The surface this nanobody covers on MbtK, a bacterial lysine N-acyltransferase, is built from helices, strands and the loops between them. It offers hydrophobic side chains, including leucines, valines and a tryptophan, mixed with histidines and a good number of acidic residues.

Target sequence: MKYLMKLHLRTCTQADLPRITTWLHADHVRRAWGDPDGNLELLRAEAPHGSWRAIIVADGVDVGLILWQHPTRHELDVAGLHDIPASVIDIDIMIGEQAATGKGIGSAAIKLVAEAALHNPEVPFVMACAHVENHASQRAFEQAGFRRDRIFDDVPHGHYVLMVRHR

Starting nanobody: EVQLVESGGGLVQPGGSLRLSCAASGYTLSHFINGWYRQAPGKGREFVAAIDWDGDINYADSVKGRFTISRDNSKNTVYLQMNSLRAEDTAVYYCAASTPTPLALAYWGQGTQVTVSS

Predicted complex (target, then binder):
Amino acid sequence: MKYLMKLHLRTCTQADLPRITTWLHADHVRRAWGDPDGNLELLRAEAPHGSWRAIIVADGVDVGLILWQHPTRHELDVAGLHDIPASVIDIDIMIGEQAATGKGIGSAAIKLVAEAALHNPEVPFVMACAHVENHASQRAFEQAGFRRDRIFDDVPHGHYVLMVRHR
Amino acid sequence: EVQLVESGGGLVQPGGSLRLSCAASGYTLSHFINGWYRQAPGKGREFVAAIDWDGDINYADSVKGRFTISRDNSKNTVYLQMNSLRAEDTAVYYCAASTPTPLALAYWGQGTQVTVSS
């Protein structure tokens, strides 16, 4: 039996950027998210229409960031994902605090977003892209009810597993 | 406001050359992967070339040896030199900027038409 923890999401605001900057520079985040400068520049900008950002709060502590969005048709086409409708929700996540990794926090946050997204009947399924070598991310999505669908090559970014979850 | 503005497209004969430019404003070019993509009529948008913040370059197999991507950080501009053009290179060419994460093409230009016809 897992230890019961209080987990919730709160809207990310510009006041969160200093903490997020620290997270983006942490080695375990850099391995999955890459160089921090571009990501930080995007997060300083207003979230585009059809995209959302939240802080993961575990037992009253801010521990990570979760993003979800409708992908654009162009992004999907460039990745060779021509059969994926743009009405899906695509999820990205970082657990910024090293001490909070490996504790089921990531999968619990993913589950909250996935379940909320799937309540909307216009969302046929939710998805995520995990690097083929990022086994921790793949496991976190599996624990949140996602399955591996296929491997695909997103040339400037690398090789990824498409993870999907249906209603 | 972020903008990417392509220029340099046009009509050219097979075997000819064009140089595309992408002038970026409102963001720091060297913080992103800068790339060129193209879309031919009836097809999905496809990767052509990219240059990352360290200067590492990737090309689609169909353009290797004919196209050269470059970047001038002082002018916040990305270039695509296209040589030995073929009819199958006919497309709208877009520049884009992305972060290292997948499906993170953050900024797109409006596109410039390249037409290769005899």

Nothing here has been tested at the bench: the structures and all effects on binding are a model's predictions. Residues are numbered sequentially along each chain, not by an antibody scheme.

At the start, the binder's CDR1 lies against the target helix carrying Gly38, Glu41 and Leu42. CDR3 touches the same helix and reaches across to the target's Trp33, Glu75, Cys129 and His157, while framework residues meet its His74, Val78, Val155 and Pro156. Each mutant is made from the best design so far, the incumbent, and judged against it.

The first swap, F32E in CDR1, is expected to hurt badly. The binder's Phe32 rests against the target's Gly38, Glu41 and Leu42, and with glutamate there the model cannot place the nanobody reliably. Removing a hydrophobic cover from Leu42 while putting a negative charge beside Glu41 is a likely cause.

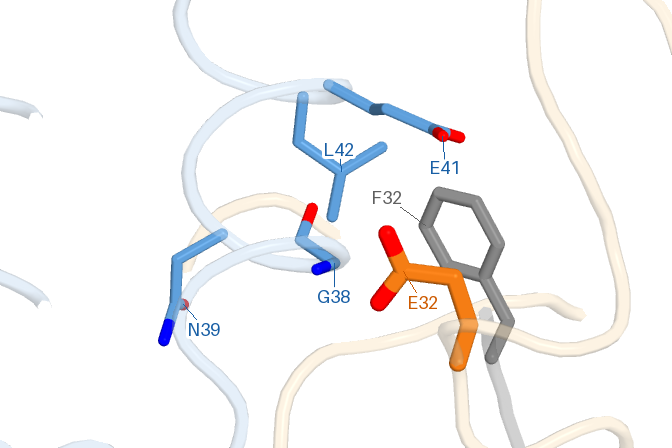
F32E beside the target's Gly38, Glu41 and Leu42, with the old side chain in gray, the new one in orange and target residues in blue. Dashes in these pictures mark polar contacts in a single prediction; the description keeps to bonds found in a majority of the models.

T101L, in CDR3, is predicted to be beneficial, and this mutant becomes the incumbent. Like the threonine before it, Leu101 touches the target's Trp33, and its backbone now hydrogen-bonds to the target's His157. A longer, nonpolar side chain probably makes a better partner for the tryptophan ring.

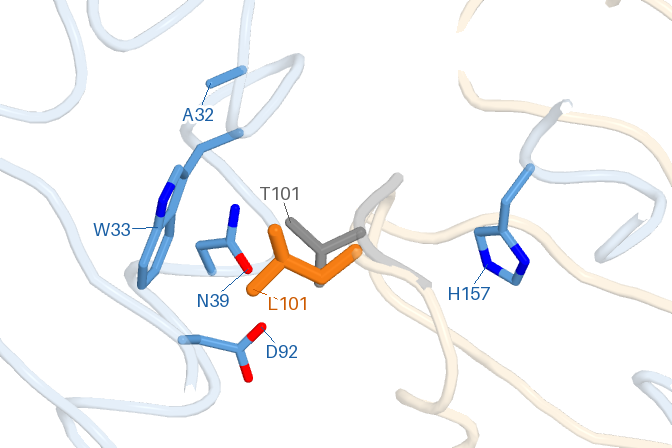
T101L with the target's Trp33, Asp92 and His157.

S98Y, also in CDR3, is predicted to be strongly deleterious. The binder's Ser98 hydrogen-bonds to the target's His157, whereas the tyrosine mutant yields no trustworthy arrangement of the complex. There may be too little room for a rigid ring.

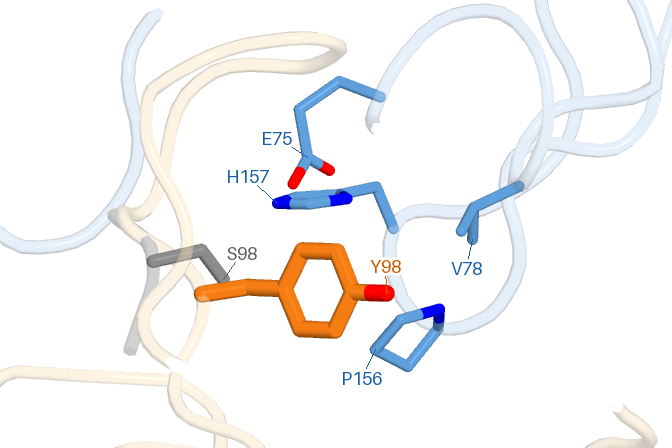
S98Y near the target's Glu75, Val78, Pro156 and His157.

Next door, T99V is expected to help, and it is carried forward with Leu101. Valine has nearly the shape of threonine, with a methyl in place of the hydroxyl. It gives up a hydrogen bond to the target's Asn39 but still touches Asn39 and Leu42 and also meets Gly38, suggesting that a nonpolar fit matters more here. Elsewhere, the binder's Thr28 gains a hydrogen bond to the target's Glu41, and Leu101 loses its backbone bond to His157.

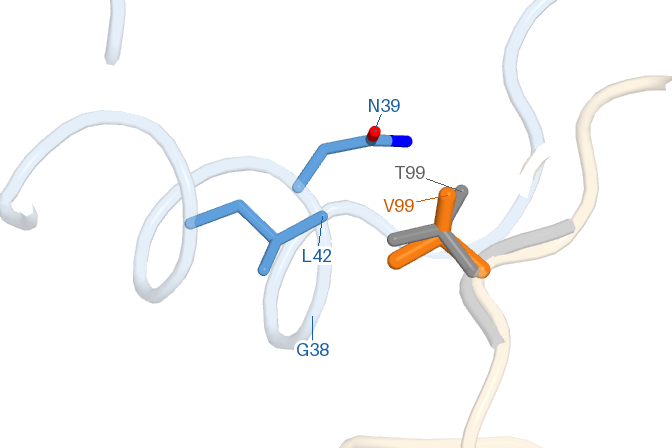
T99V against the target's Gly38, Asn39 and Leu42.

Together, I57L in CDR2 and P100D in CDR3 are expected to hurt a great deal. Position 57 makes no lasting contact with either side chain, and position 100 touches the target's Gly34 before and after. These contacts neither explain the loss nor say which swap causes it.

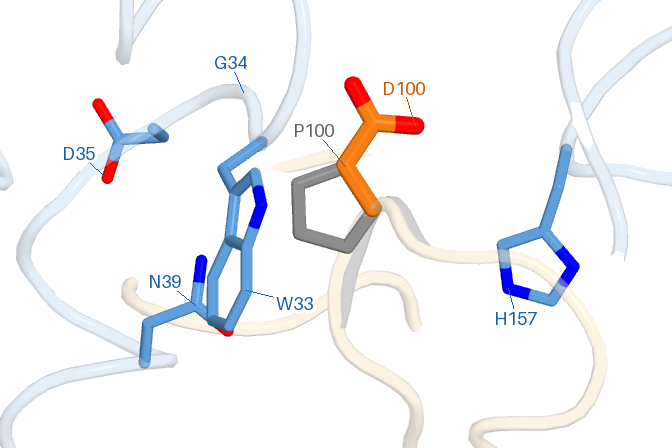
P100D with the target's Trp33, Gly34 and Asp35.

For L103N in CDR3, the predicted effect is strongly deleterious. Leu103 nestles against the target's Glu75, Leu76 and Cys129, with a backbone hydrogen bond to Asp154. Asparagine trades all of this for a hydrogen bond to the target's Asp90, apparently poor compensation for the lost packing.

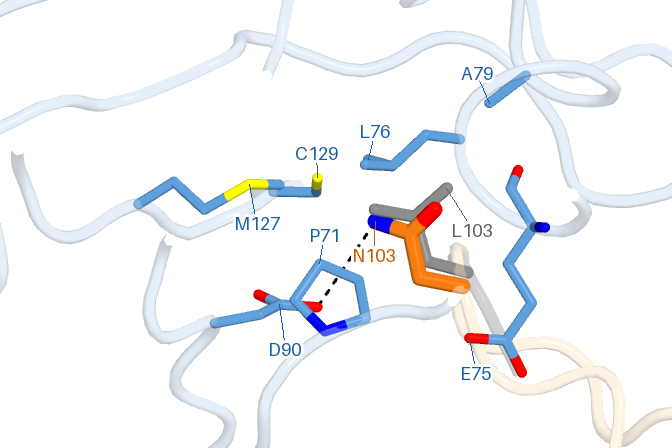
L103N among the target's Glu75, Leu76, Asp90 and Cys129.

P100D on its own is expected to hurt severely, so it could account for the earlier double mutant without I57L. Aspartate keeps the contact with the target's Gly34 and even hydrogen-bonds to His157, although the binder's Phe47 loses touch with the target's Pro156. Proline may be holding the loop in shape, or a negative charge may be unwelcome near the target's Asp35.

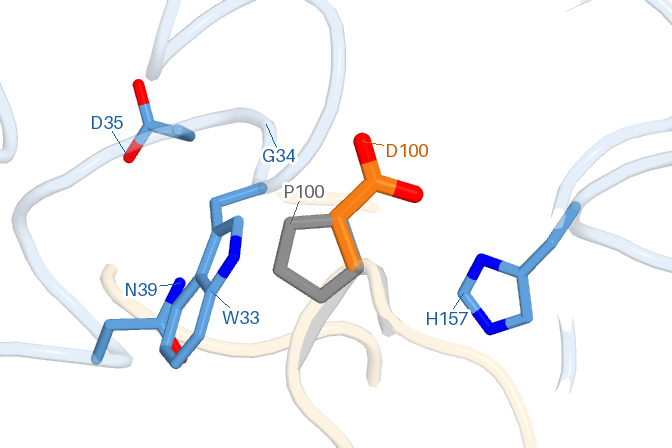
P100D with the target's Gly34, Asp35 and His157.

The mutant combining G26K in CDR1 with V99Y is predicted to be highly deleterious. Gly26 only grazes the target's Glu41, and lysine finds no steady partner. Tyr99 touches the target's Glu41 and Leu42 but leaves Gly38 and Asn39, while the binder's Thr28 and His31 lose hydrogen bonds to that helix. The large ring may displace CDR1, though the effects of the two swaps cannot be separated.

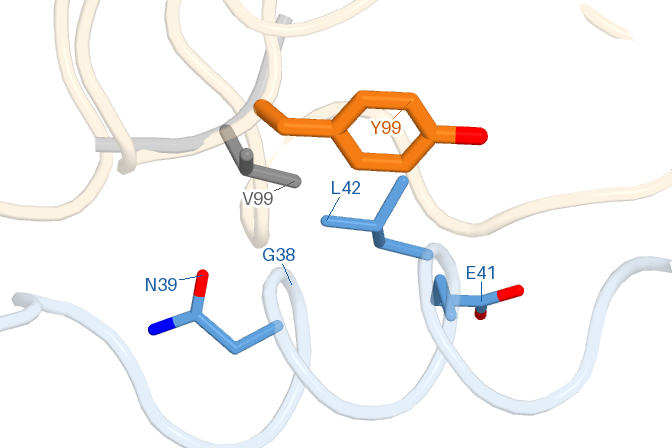
V99Y beside the target's Gly38, Asn39, Glu41 and Leu42.

V99S is expected to hurt substantially. Serine keeps the contact with the target's Leu42 but not those with Gly38 and Asn39, and the binder's His31, Leu103 and Leu105 all lose backbone hydrogen bonds. Since valine also outperforms threonine, the site seems to prefer a side chain that is both branched and nonpolar.

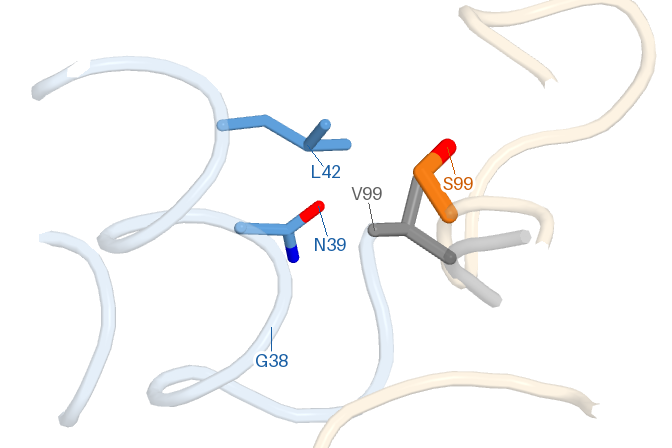
V99S against the target's Gly38, Asn39 and Leu42.

Further along CDR3, P102I is predicted to be very deleterious. Isoleucine retains proline's contacts with the target's Cys129 and Tyr160 and adds Phe152. However, the backbone bonds from the binder's Leu103 to Asp154 and from its Leu105 to Glu75 disappear. The proline ring plausibly sets a loop shape that its neighbors depend on.

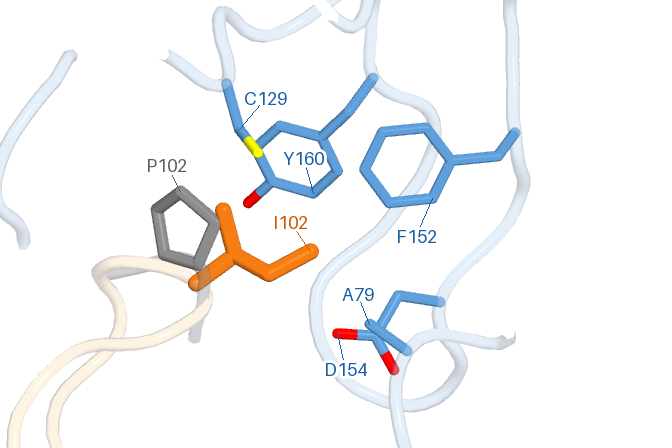
P102I with the target's Cys129, Phe152 and Tyr160.

Pairing Y27K in CDR1 with V99P is expected to hurt badly. Lys27 forms a salt bridge with the target's Glu41, which the tyrosine hardly reaches. But Pro99 lacks valine's contacts with Gly38 and Asn39, and the binder's Thr28 and His31 again lose hydrogen bonds to the helix. Either swap could be responsible, and the new salt bridge does not rescue the pair.

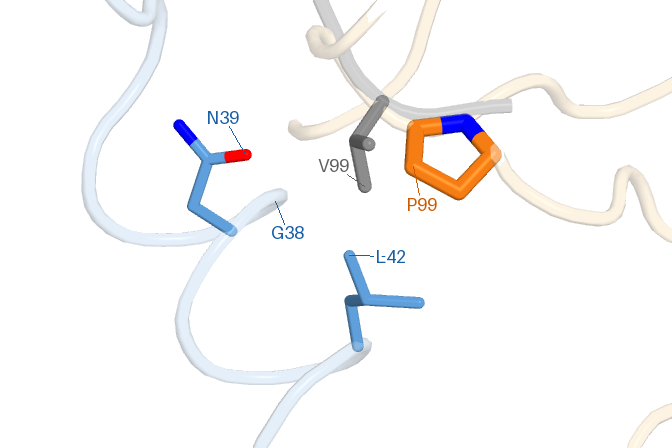
V99P beside the target's Gly38, Asn39 and Leu42.

S98G with L103M is predicted to be roughly neutral, so the incumbent stays. Glycine gives up serine's hydrogen bond to the target's His157. Methionine keeps the target's Glu75 and Leu76, and exchanges Cys129 and the Asp154 backbone bond for contacts with Pro71 and Asp90. Both swaps may be tolerated, or one may offset the other.

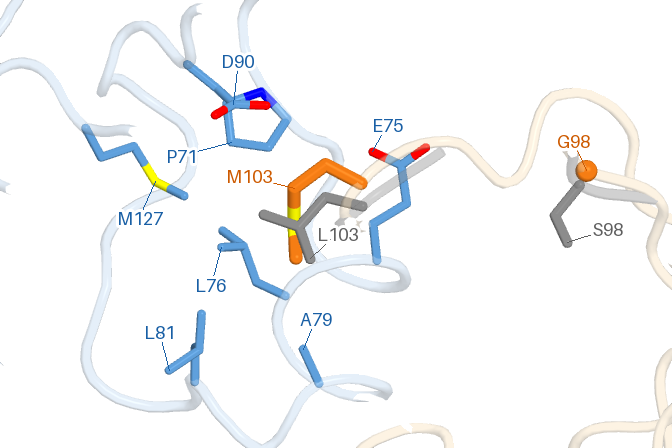
L103M and S98G, with the target's Pro71, Glu75, Leu76 and Asp90.

Back in CDR1, G26Y is expected to hurt greatly. Tyrosine makes no stable contact in place of glycine's faint one with the target's Glu41, and the binder's Trp108 parts from the target's His74. That hardly explains so large an effect, but glycine may allow a backbone conformation that other residues resist.

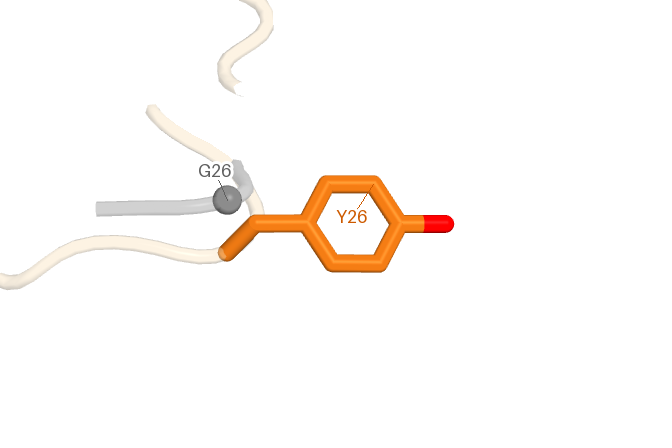
G26Y, with no target residue close enough to be drawn.

L101V is predicted to be deleterious, though less so than the other setbacks so far. Valine still touches the target's Trp33, but the binder's Leu103 loses contact with the target's Leu76. Valine and the original threonine are both short and branch close to the backbone, so leucine's advantage probably involves reach as well as hydrophobicity.

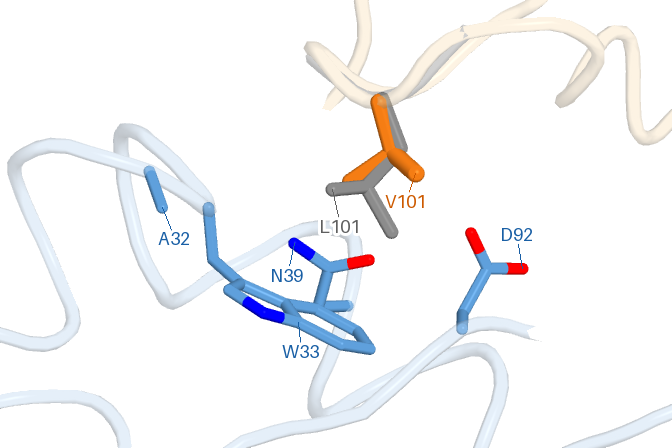
L101V with the target's Ala32, Trp33, Asn39 and Asp92.

The swap F32N is expected to hurt severely. Asparagine touches the target's Gly38 but loses Glu41 and Leu42, and the binder's His31, Val99 and Ala106 also shed interactions with that helix. Because an uncharged polar residue fares badly, as glutamate does, the missing hydrophobic ring is the likeliest common cause.

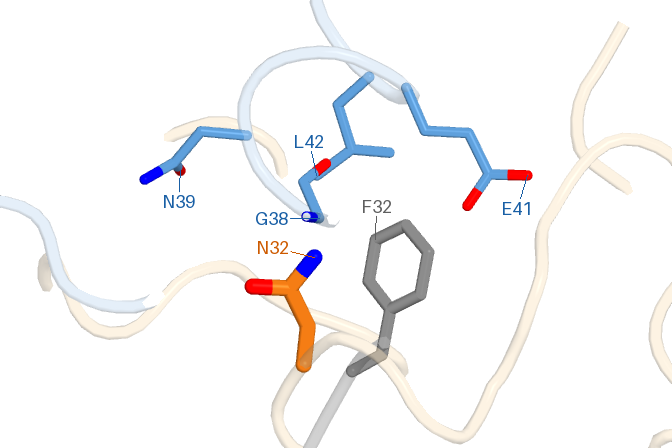
F32N beside the target's Gly38, Glu41 and Leu42.

S98K with L105I, both in CDR3, is predicted to be beneficial, and the pair joins the incumbent. Lys98 replaces serine's hydrogen bond with a salt bridge to the target's Asp154 while lying against His157. Ile105 meets the target's Glu75 just as leucine does. The gain comes even though the binder's Val99 loses its backbone bond to His157 and its Leu103 leaves Leu76. A flexible lysine reaching an acid where tyrosine may not fit is an appealing explanation, but neither swap is tested alone.

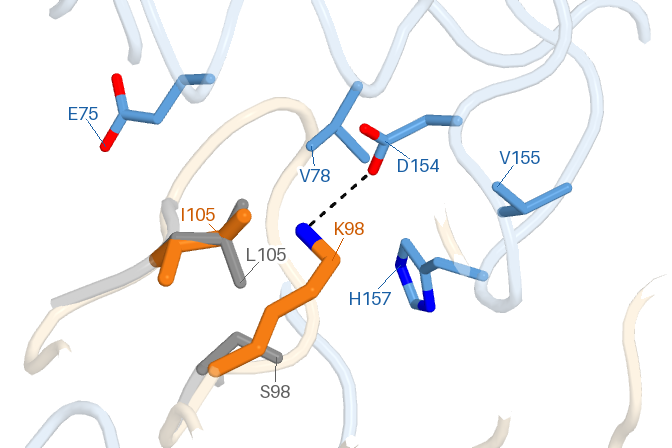
L105I and S98K, with the target's Glu75, Asp154 and His157.

L103Y is predicted to be strongly deleterious. Tyrosine keeps leucine's contacts, adds the target's Pro71 and Met127, and hydrogen-bonds to Asp90. Meanwhile, the binder's Val99 comes away from the target's Gly38 and Asn39. Accommodating the ring may shift the loop, so that a richer local interface costs contacts elsewhere.

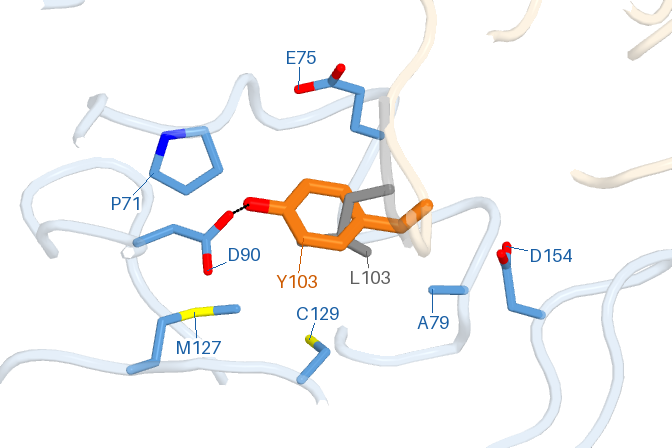
L103Y among the target's Pro71, Glu75, Asp90, Met127 and Cys129.

The best design overall carries S98K, T99V, T101L and L105I, all in CDR3. It is predicted to bind far better than the starting nanobody, and its interface is modelled with confidence.

Final nanobody: EVQLVESGGGLVQPGGSLRLSCAASGYTLSHFINGWYRQAPGKGREFVAAIDWDGDINYADSVKGRFTISRDNSKNTVYLQMNSLRAEDTAVYYCAAKVPLPLAIAYWGQGTQVTVSS

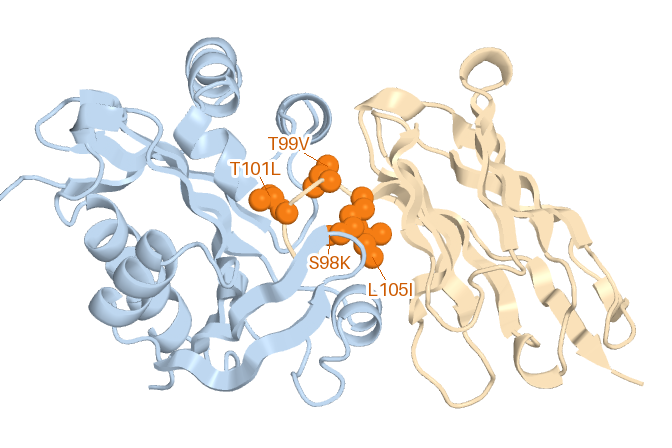
The whole final complex, with the target in pale blue, the binder in pale orange and the side chains that differ from the start as orange spheres.

The predictions favor a binder that covers the target's helix around Gly38 and Leu42 with well-fitted nonpolar side chains: phenylalanine at 32 and valine at 99, supported by hydrogen bonds from the binder's Thr28 and His31. They favor leucine at 101 against the target's Trp33, and leucine at 103 by its Glu75 and Cys129, with methionine a possible alternative at 103. Lysine at 98, reaching the target's Asp154, does well in combination with isoleucine at 105, whose backbone bonds to Glu75.

They argue for keeping the binder's Gly26, Pro100 and Pro102, which probably shape the loops, and for avoiding polar residues at 32, serine at 99, short side chains at 101, and asparagine or tyrosine at 103. On this surface, a new hydrogen bond or extra contact is not enough to predict a gain, especially when CDR1 or the rest of CDR3 loosens its hold in exchange.